The surface at issue here is a patch of helices and adjoining loops on a Fido domain-containing protein from Candidatus Aenigmatarchaeota archaeon. It has two characters. One is greasy, with an exposed tryptophan and several aliphatic side chains; the other is strongly basic, with an arginine and several lysines around that greasy ground. The binder is a nanobody, a single antibody domain that reaches its target mainly through three loops, CDR1 to CDR3. Both the structures and the verdicts on binding below are computed, not measured: each verdict reflects how a structure prediction model scored the modelled interface. Residues are numbered sequentially along each chain as shown.

Target sequence: MNSEYIISKDQIKWINRKYGGGLRSDAEIESALHLGKGKSAFRKIAYLWRAILVGHPFTDGNKRTALITALTMLKACKIKTGKKVNENLVSGIRKIAGENVTNVNRIERLIRYAVTGD
Starting nanobody sequence: QVQLQESGGGLVQPGGSLRLSCAASGLTVSKYDMGWFRQAPGKEREFVAMIWSRDNTIDYADSVKGRFTISRDNGKNTVYLQMDSLKPEDTAVYYCAAVYFTTNSGYDLFLKVSWGQGTQVTVSS

Computed backbone of the complex, before any changes:
């Protein structure tokens, strides 16, 4: 298992391919995976969400790719998900994309609140 | 309950060829995205080749294009990797994988990869 990373760059591209996108550049995704080494699951997701939602590495499906990437990583870490967590993650994704949120601490807080339910 | 069993690895000289096989049970290889990955010591697992079930298109990593060929035999429920013109940098454990999307609740779709145990390929003079 790629234990330091609970998702690979290729898996993120495969997720996007399900939603019909094309790759513009994987440079920001690669950088995000690097930055996430040794960090919590939430911080790892936050770096990837910034890369995907603000960096737009794909021509289409960036929001859906960000969602499924997060859900895949949370499942790999045995963190409970479901309808409420999904809805909260979607709300966070829309906020990050709509406001071009680049502060990773803020993105991580949105993810943490989405999962913990407060 | 999905099981993927690789075979066909071994020691081969540079320029040689090997054919890897992946026998599947608990899934039908024609209905899943099936692929090959490899992992050299001290390195991350990397993509080698994939057959996409929806449209049967095939993708290869740039490092193997023109040298490796992925295929499947639906009657034997088996996926193959023909590896020609092998180089020392191809030395790795090769894994068969089935890639699919699933959900626990209908709301939390996620990517799942089922891996085989791996087969060692060593390219050495």
């Amino acid at each position: 298992m790629n234990s330091e990373y609970i998702i690979s760059k290729d898996q993120i591209k495969w997720i996007n391919r399900k939603y019909g996108g094309g790759l513009r550049s994987d440079a920001e995704i690669e950088s995000a995976l690097h930055l996430g080494k040794g960090k919590s699951a939430f911080r790892k997701i936050a770096y990837l969400w910034r890369a995907i939602l603000v960096g737009h590495p794909f021509t289409d499906g960036n929001k859906r790719t960000a969602l499924i990437t997060a859900l895949t990583m949370l499942k790999a870490c045995k963190i409970k998900t479901g309808k409420k967590v999904n809805e909260n993650l979607v709300s966070g994704i829309r906020k990050i994309a709509g406001e071009n949120v680049t502060n990773v601490n803020r993105i991580e807080r949105l993810i943490r609140y989405a999962v913990t339910g407060d | 309950q999905v099981q993927l069993q690789e075979s066909g690895g071994g020691l081969v000289q540079p320029g040689g060829s090997l054919r890897l096989s992946c026998a599947a049970s608990g899934l039908t290889v024609s209905k899943y995205d099936m692929g090959w990955f490899r992992q050299a010591p001290g390195k991350e697992r990397e993509f080698v080749a994939m057959i996409w079930s929806r449209d049967n298109t095939i993708d290869y990593a740039d490092s193997v294009k023109g040298r490796f060929t992925i295929s499947r035999d639906n009657g034997k429920n088996t996926v193959y990797l023909q590896m020609d013109s092998l180089k020392p940098e191809d030395t790795a454990v090769y894994y068969c994988a089935a890639v699919y999307f699933t959900t626990n609740s209908g709301y939390d779709l996620f990517l799942k990869v089922s891996w085989g145990q791996g087969t060692q390929v060593t390219v050495s003079s």

In the starting model, the nanobody's CDR3 does most of the work. Its F101, L109, F110 and L111 cover the target's I15, I68, L71 and T72, while Y107 lies on the target's K83 and D108 hydrogen-bonds to T81. From CDR2, M50 and W52 reach the target's W14, and D59 forms a salt bridge with R17. Two framework residues, F37 and F47, add contacts with W14 and D10. This is the first parent sequence, and each variant is compared with the parent of its moment.

The first variant carries W52I in CDR2. In the parent sequence, W52 lies against both W14 and R17 of the target, offering a broad aromatic face. The swap scores far below the parent, which is kept. The model finds no pose for it that it trusts, so there are no new contacts to read. A likely reason is that isoleucine, smaller and not aromatic, cannot replace the tryptophan's surface over W14 and R17.

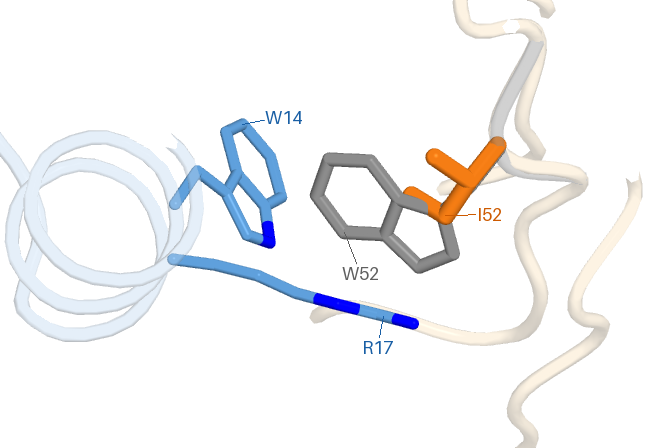
Close-up of W52I laid onto the earlier design's pose, with the old side chain in gray, the new one in orange and target residues W14 and R17 in blue. Each close-up shows one of several predicted models, with close polar atoms joined by dashes; the discussion ignores those that don't recur across predictions.

Next comes D55T, also in CDR2. D55 makes only slight contact with the target's R17, but it places a negative charge near a positive one. The variant is a poorer predicted binder, and the parent sequence stands. Again no trustworthy pose emerges. Threonine is neutral, so the lost attraction to R17 may be what costs it.

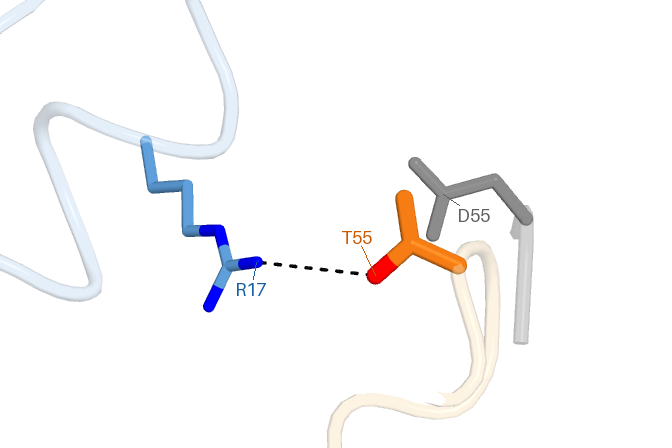
Close-up of D55T, with target residue R17.

Three swaps arrive together in the next variant: W52Y and R54G in CDR2, and L109I in CDR3. W52 touches W14 and R17, R54 only grazes K18, and L109 sits on I68. Predicted affinity rises, and the triple variant becomes the parent sequence. Y52 keeps its contact with R17, G54 has no steady contact, and I109 still covers I68, although D59 loses its salt bridge with R17. Removing an arginine from beside a lysine may ease a repulsion, but the three swaps cannot be told apart here.

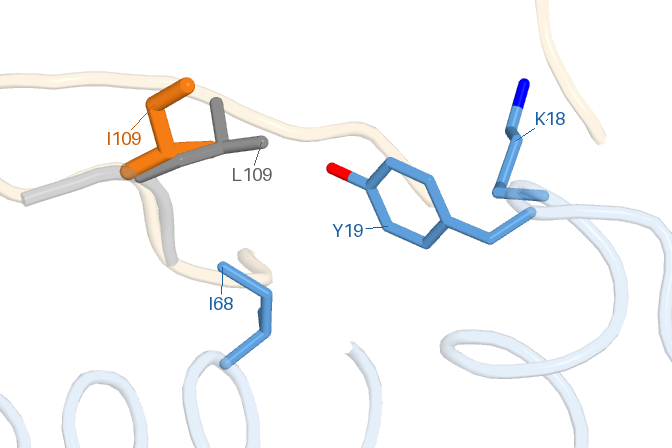
Close-up of L109I, with target residues K18, Y19 and I68.

V113T falls near the end of CDR3, where V113 makes light contact with the target's Q11 and W14. The model rates this variant less likely to bind, so the parent is unchanged. T113 keeps only a faint touch on Q11. Threonine is close to valine in size but more polar, which probably suits a spot beside W14 less well.

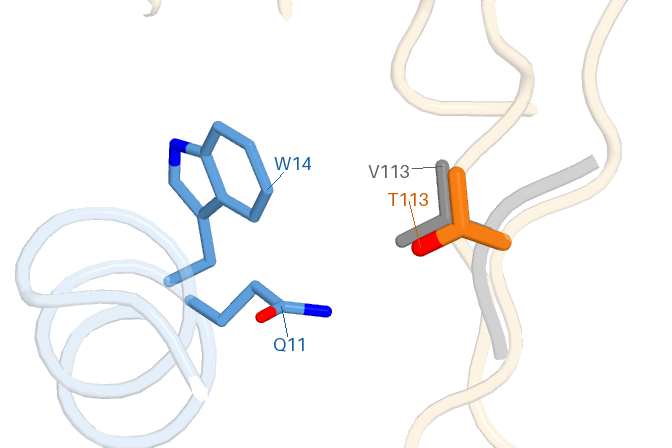
Close-up of V113T, with target residues Q11 and W14.

N104D changes a CDR3 residue that, as asparagine, only brushes the target's K75. The variant is predicted to strengthen binding and is carried forward. D104 now packs against K75 and forms a salt bridge with it. Elsewhere, the side chain of D108 gains a hydrogen bond to the backbone of G82, and L111 reaches W14. The simplest reading is charge: aspartate is nearly the same size as asparagine but is negative, and it faces a lysine.

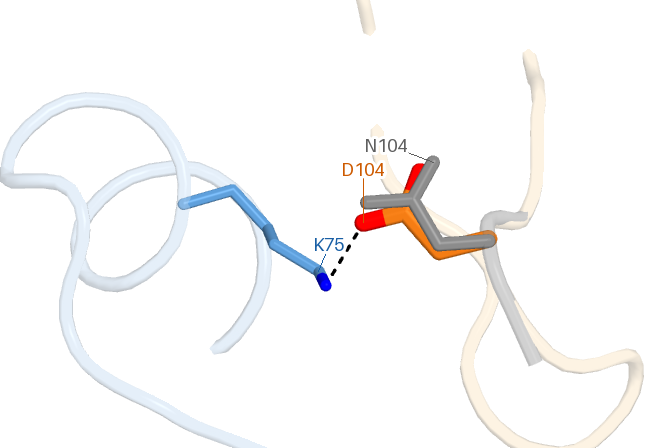
Close-up of N104D, with target residue K75.

The same position changes again in D104A, which removes the side chain holding the salt bridge with K75. This variant scores below its parent, and D104 stays. A104 barely meets K75. Alanine is small and uncharged, so it can offer the lysine neither the charge nor much surface, which fits the reading of the previous variant.

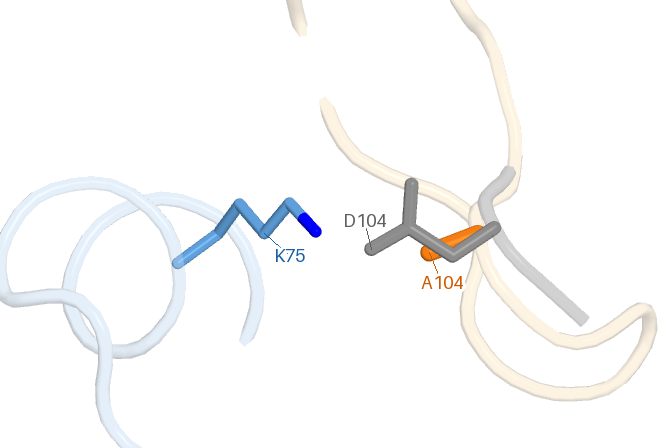
Close-up of D104A, with target residue K75.

F101L lies in the middle of CDR3, where F101 rests on I15, K18 and I68 of the target. Here the swap makes a better predicted binder, and L101 enters the parent sequence. The leucine touches K18 and Y19. Around it, the nanobody's D33 gains a salt bridge with K18 and D108 gains one with K75, while F47 loses D10 and L111 loses W14. Perhaps the smaller side chain leaves room for a rearrangement that favors the charged pairs.

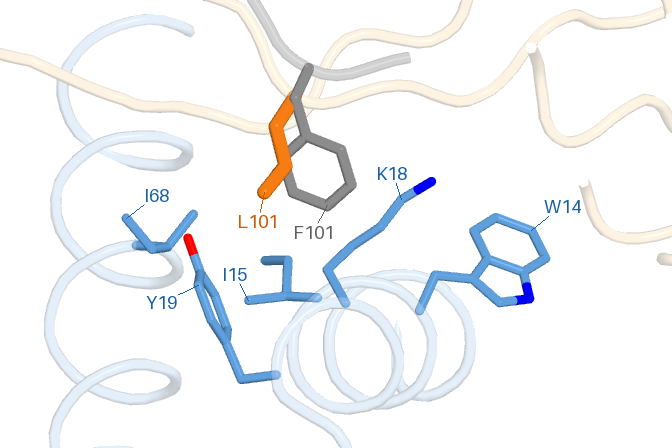
Close-up of F101L, with target residues W14, I15, K18, Y19 and I68.

V113I returns to the end of CDR3, where V113 has little more than a glancing contact with Q11. By the model, this variant is more likely to bind than its parent, and it replaces it. I113 now packs properly on Q11. Isoleucine is valine with one more carbon, and that extra greasy surface plausibly accounts for the gain, just as the more polar threonine fared worse here.

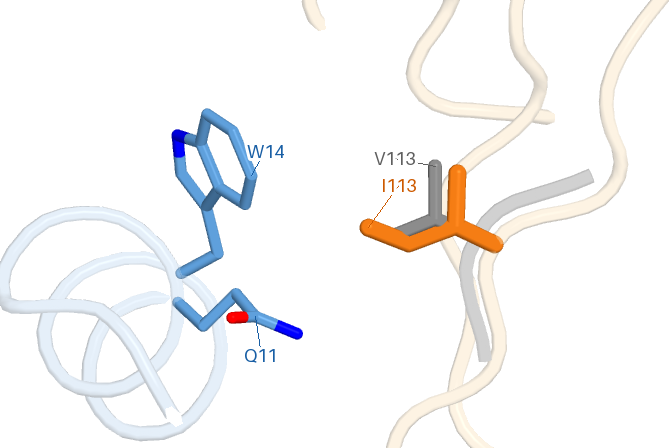
Close-up of V113I, with target residues Q11 and W14.

Y107K swaps a CDR3 tyrosine that packs on the target's K83 and whose backbone hydrogen-bonds to N86. The variant is predicted to weaken binding, and Y107 is retained. K107 has no steady contact with the target. D108 picks up a hydrogen bond to N86 but gives up its salt bridge with K75. A lysine facing K83 sets two positive charges near each other, a likely source of the trouble.

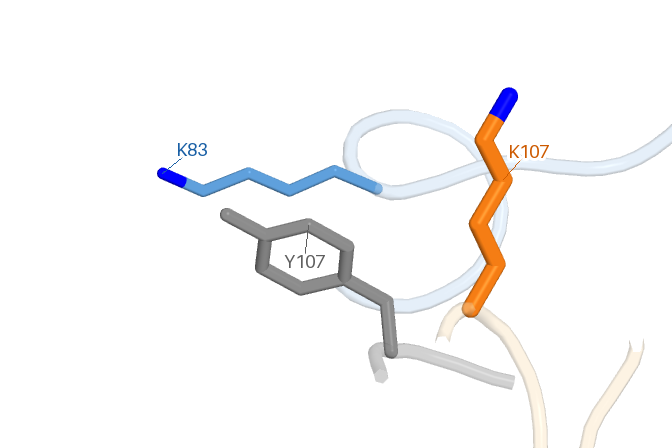
Close-up of Y107K, with target residue K83.

Another triple variant combines Y52H and T57S in CDR2 with L111I in CDR3. Y52 packs on W14 and R17 and hydrogen-bonds to W14; T57 hydrogen-bonds to R17; L111 covers Q11 and I15, and its backbone hydrogen-bonds to T72. Predicted affinity falls steeply, and none of the three is kept. Yet S57 and the backbone of I111 keep their hydrogen bonds, and I111 even touches more of the target. H52 holds R17 but loses W14, as do F37 and F47. The lost cover over the tryptophan may matter, but nothing here separates the three swaps.

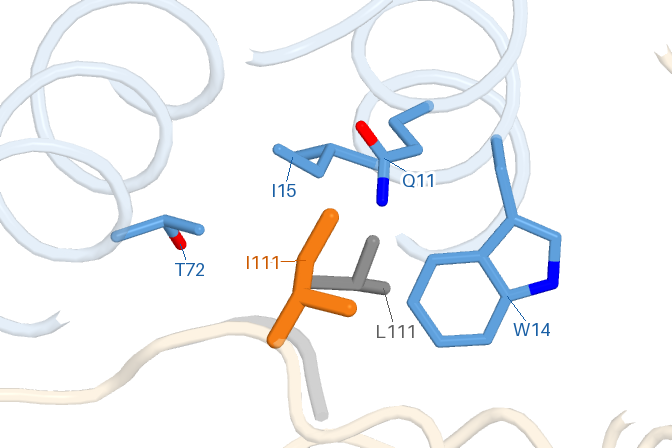
Close-up of L111I, with target residues Q11, W14, I15 and T72.

L101M puts a different flexible, greasy side chain where L101 packs on K18, Y19 and I68. The model scores it about level with the parent sequence, which remains in place. M101 touches the same three residues. Since both side chains are nonpolar and of similar bulk, near equivalence is unsurprising.

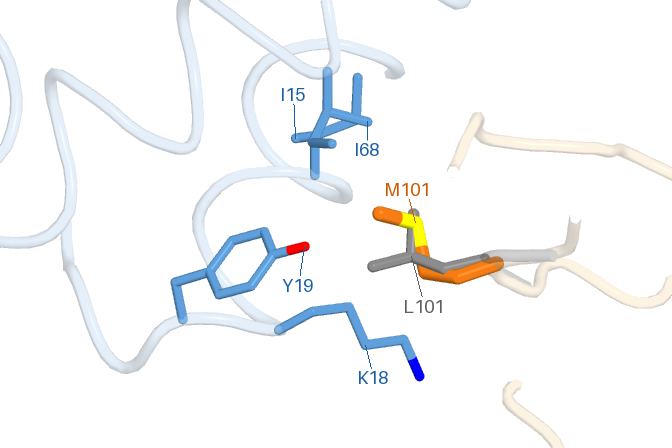
Close-up of L101M, with target residues I15, K18, Y19 and I68.

With I109F, an aromatic ring replaces the isoleucine that packs on the target's I68. The prediction hardly moves, and I109 stays. F109 makes only light contact with I68 and L71, and the backbone hydrogen bond from Y107 to N86 disappears. Those losses might suggest a drop, so the contacts alone do not explain the level result.

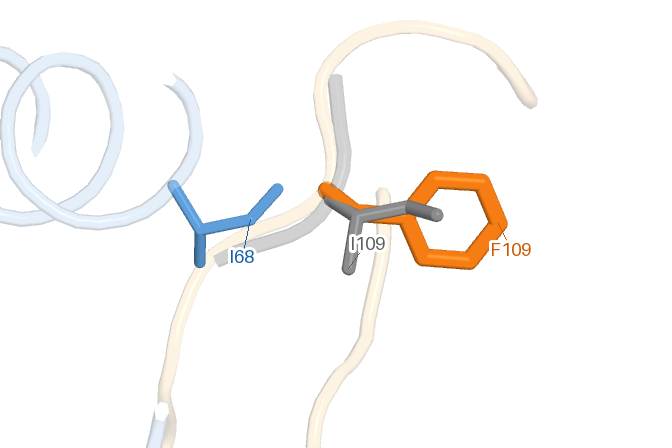
Close-up of I109F, with target residue I68.

S53N, in CDR2, alters a serine that just reaches the target's K18. Its predicted binding is essentially that of the parent, which does not change. N53 has no steady contact. Both side chains are polar and uncharged, and so little was resting on this position that there was not much to lose.

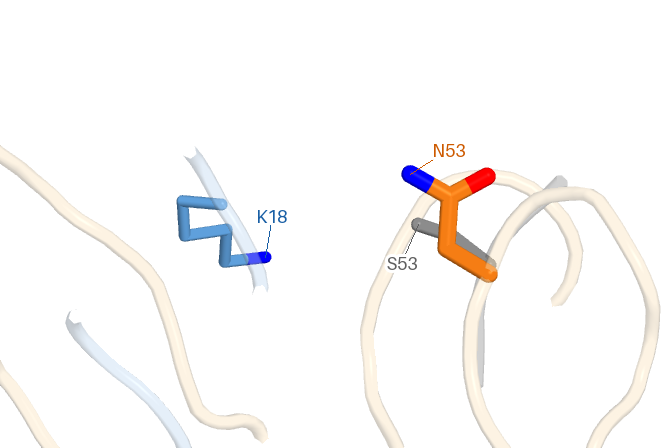
Close-up of S53N, with target residue K18.

Two neighboring CDR3 residues change together in V99P and Y100R. V99 packs on W14, while Y100 has no steady contact. The pair scores above its parent and becomes the new parent sequence. P99 stays on W14 and R100 grazes it. D33 now packs on W14 and hydrogen-bonds to it, and L101 reaches it too, while F37, F47 and M50 let go. Proline's rigidity may help to hold the loop in this arrangement, though the share of each swap is unknown.

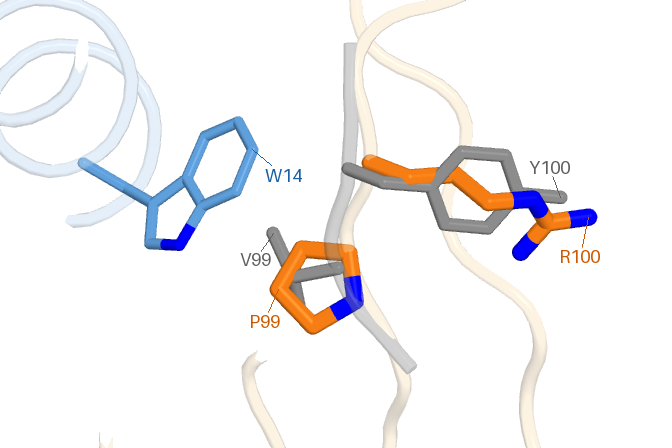
Close-up of V99P and Y100R, with target residue W14.

D104E and L111G come as a pair in CDR3. D104 holds the salt bridge with K75; L111 packs on Q11, W14, I15 and T72 and hydrogen-bonds to T72 through its backbone. This is a far poorer predicted binder, and the parent is kept. E104 still pairs with K75, but G111 has no steady contact and the whole binder settles in a different pose. Glycine has no side chain to cover the greasy patch, so L111G is the likelier culprit, though the pair was never split.

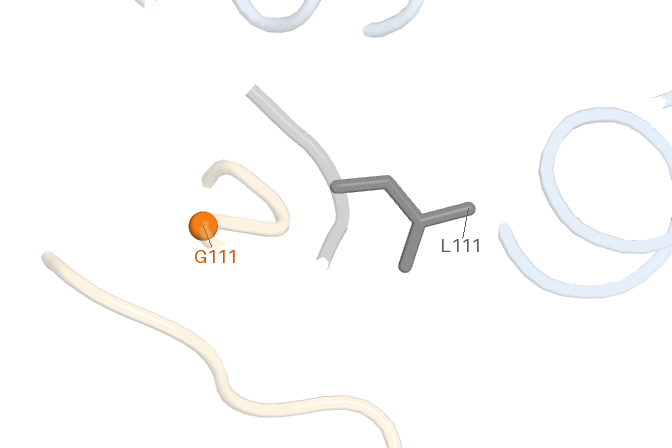
Close-up of L111G, with the old binder laid onto the new pose; no target residue is close enough to be drawn.

D33F is a swap in CDR1. D33 packs on W14, hydrogen-bonds to it, and forms a salt bridge with K18. The variant falls far below the parent sequence, so D33 remains. F33 lies on W14, R17 and K18, and F37 and M50 return to W14, while L101 and L111 leave it. There is no shortage of contact, then; what phenylalanine cannot supply is the negative charge for K18, a probable reason for the fall.

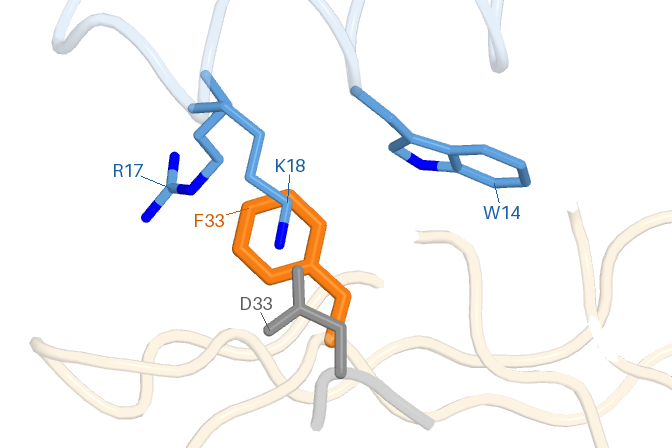
Close-up of D33F, with target residues W14, R17 and K18.

The last variant joins P99S and S105H, both in CDR3. P99 packs on W14, and S105 makes slight contact with G82. It is predicted to bind much more weakly, and the parent sequence stays. S99 still touches W14 and H105 has no steady contact, while L101 loses W14 and D108 loses both L71 and its hydrogen bond to T81. Serine is more flexible and more polar than proline, which may loosen the loop, but the contacts do not settle which swap is to blame.

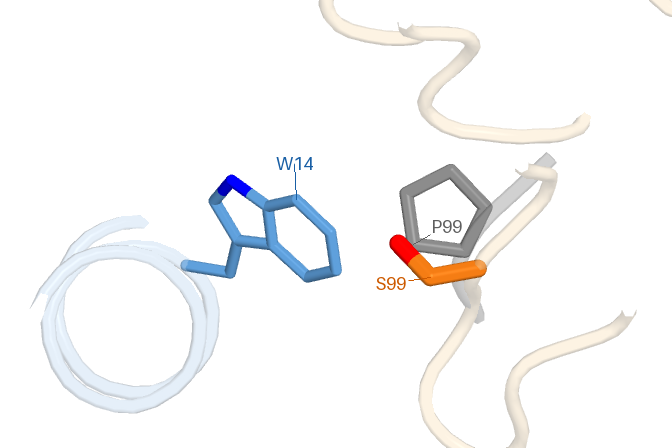
Close-up of P99S, with target residue W14.

The best design overall is therefore the parent that gained V99P and Y100R, and it scores far above the starting nanobody. It differs from the start by W52Y, R54G, V99P, Y100R, F101L, N104D, L109I and V113I.

Final nanobody sequence: QVQLQESGGGLVQPGGSLRLSCAASGLTVSKYDMGWFRQAPGKEREFVAMIYSGDNTIDYADSVKGRFTISRDNGKNTVYLQMDSLKPEDTAVYYCAAPRLTTDSGYDIFLKISWGQGTQVTVSS

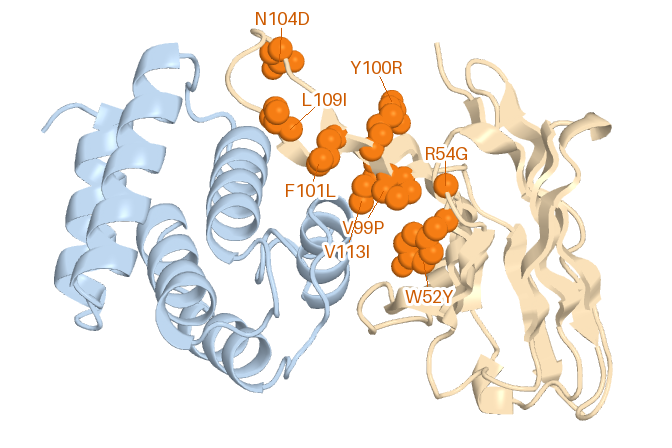
The whole final complex, with the target in pale blue, the binder in pale orange, and the side chains that differ from the start as orange spheres.

What the predictions favor on this target is a greasy center ringed by negative charge. The center is CDR3. Position 101 takes a flexible nonpolar side chain, leucine or methionine about equally, over phenylalanine. Position 113 favors isoleucine over valine and valine over threonine. Position 109 accepts isoleucine or phenylalanine over I68. Position 111 seems to need a real side chain against Q11, W14, I15 and T72, although glycine was tried only alongside another swap.

The ring answers the target's basic residues. Aspartate is favored at 104 to meet K75, over both asparagine and alanine; glutamate also forms that salt bridge, but its own effect is unresolved. Aspartate is likewise favored at 33, near K18, and at 55, which pairs with R17 in the final model. At 107, tyrosine over K83 is preferred to lysine.

Position 52, beside R17, appears to want an aromatic ring: isoleucine fares far worse than tryptophan, while tyrosine and histidine were tested only in company. Proline at 99 sits in the best design, but always changed with a partner, so its value is likely rather than shown. Position 53 matters little.

The things to avoid are added positive charge facing the lysines, neutral replacements for the aspartates that face basic residues, and small or polar side chains where the greasy center needs cover. Contact alone is not a sufficient guide, since phenylalanine at 33 touches plenty and is still predicted to bind far less well.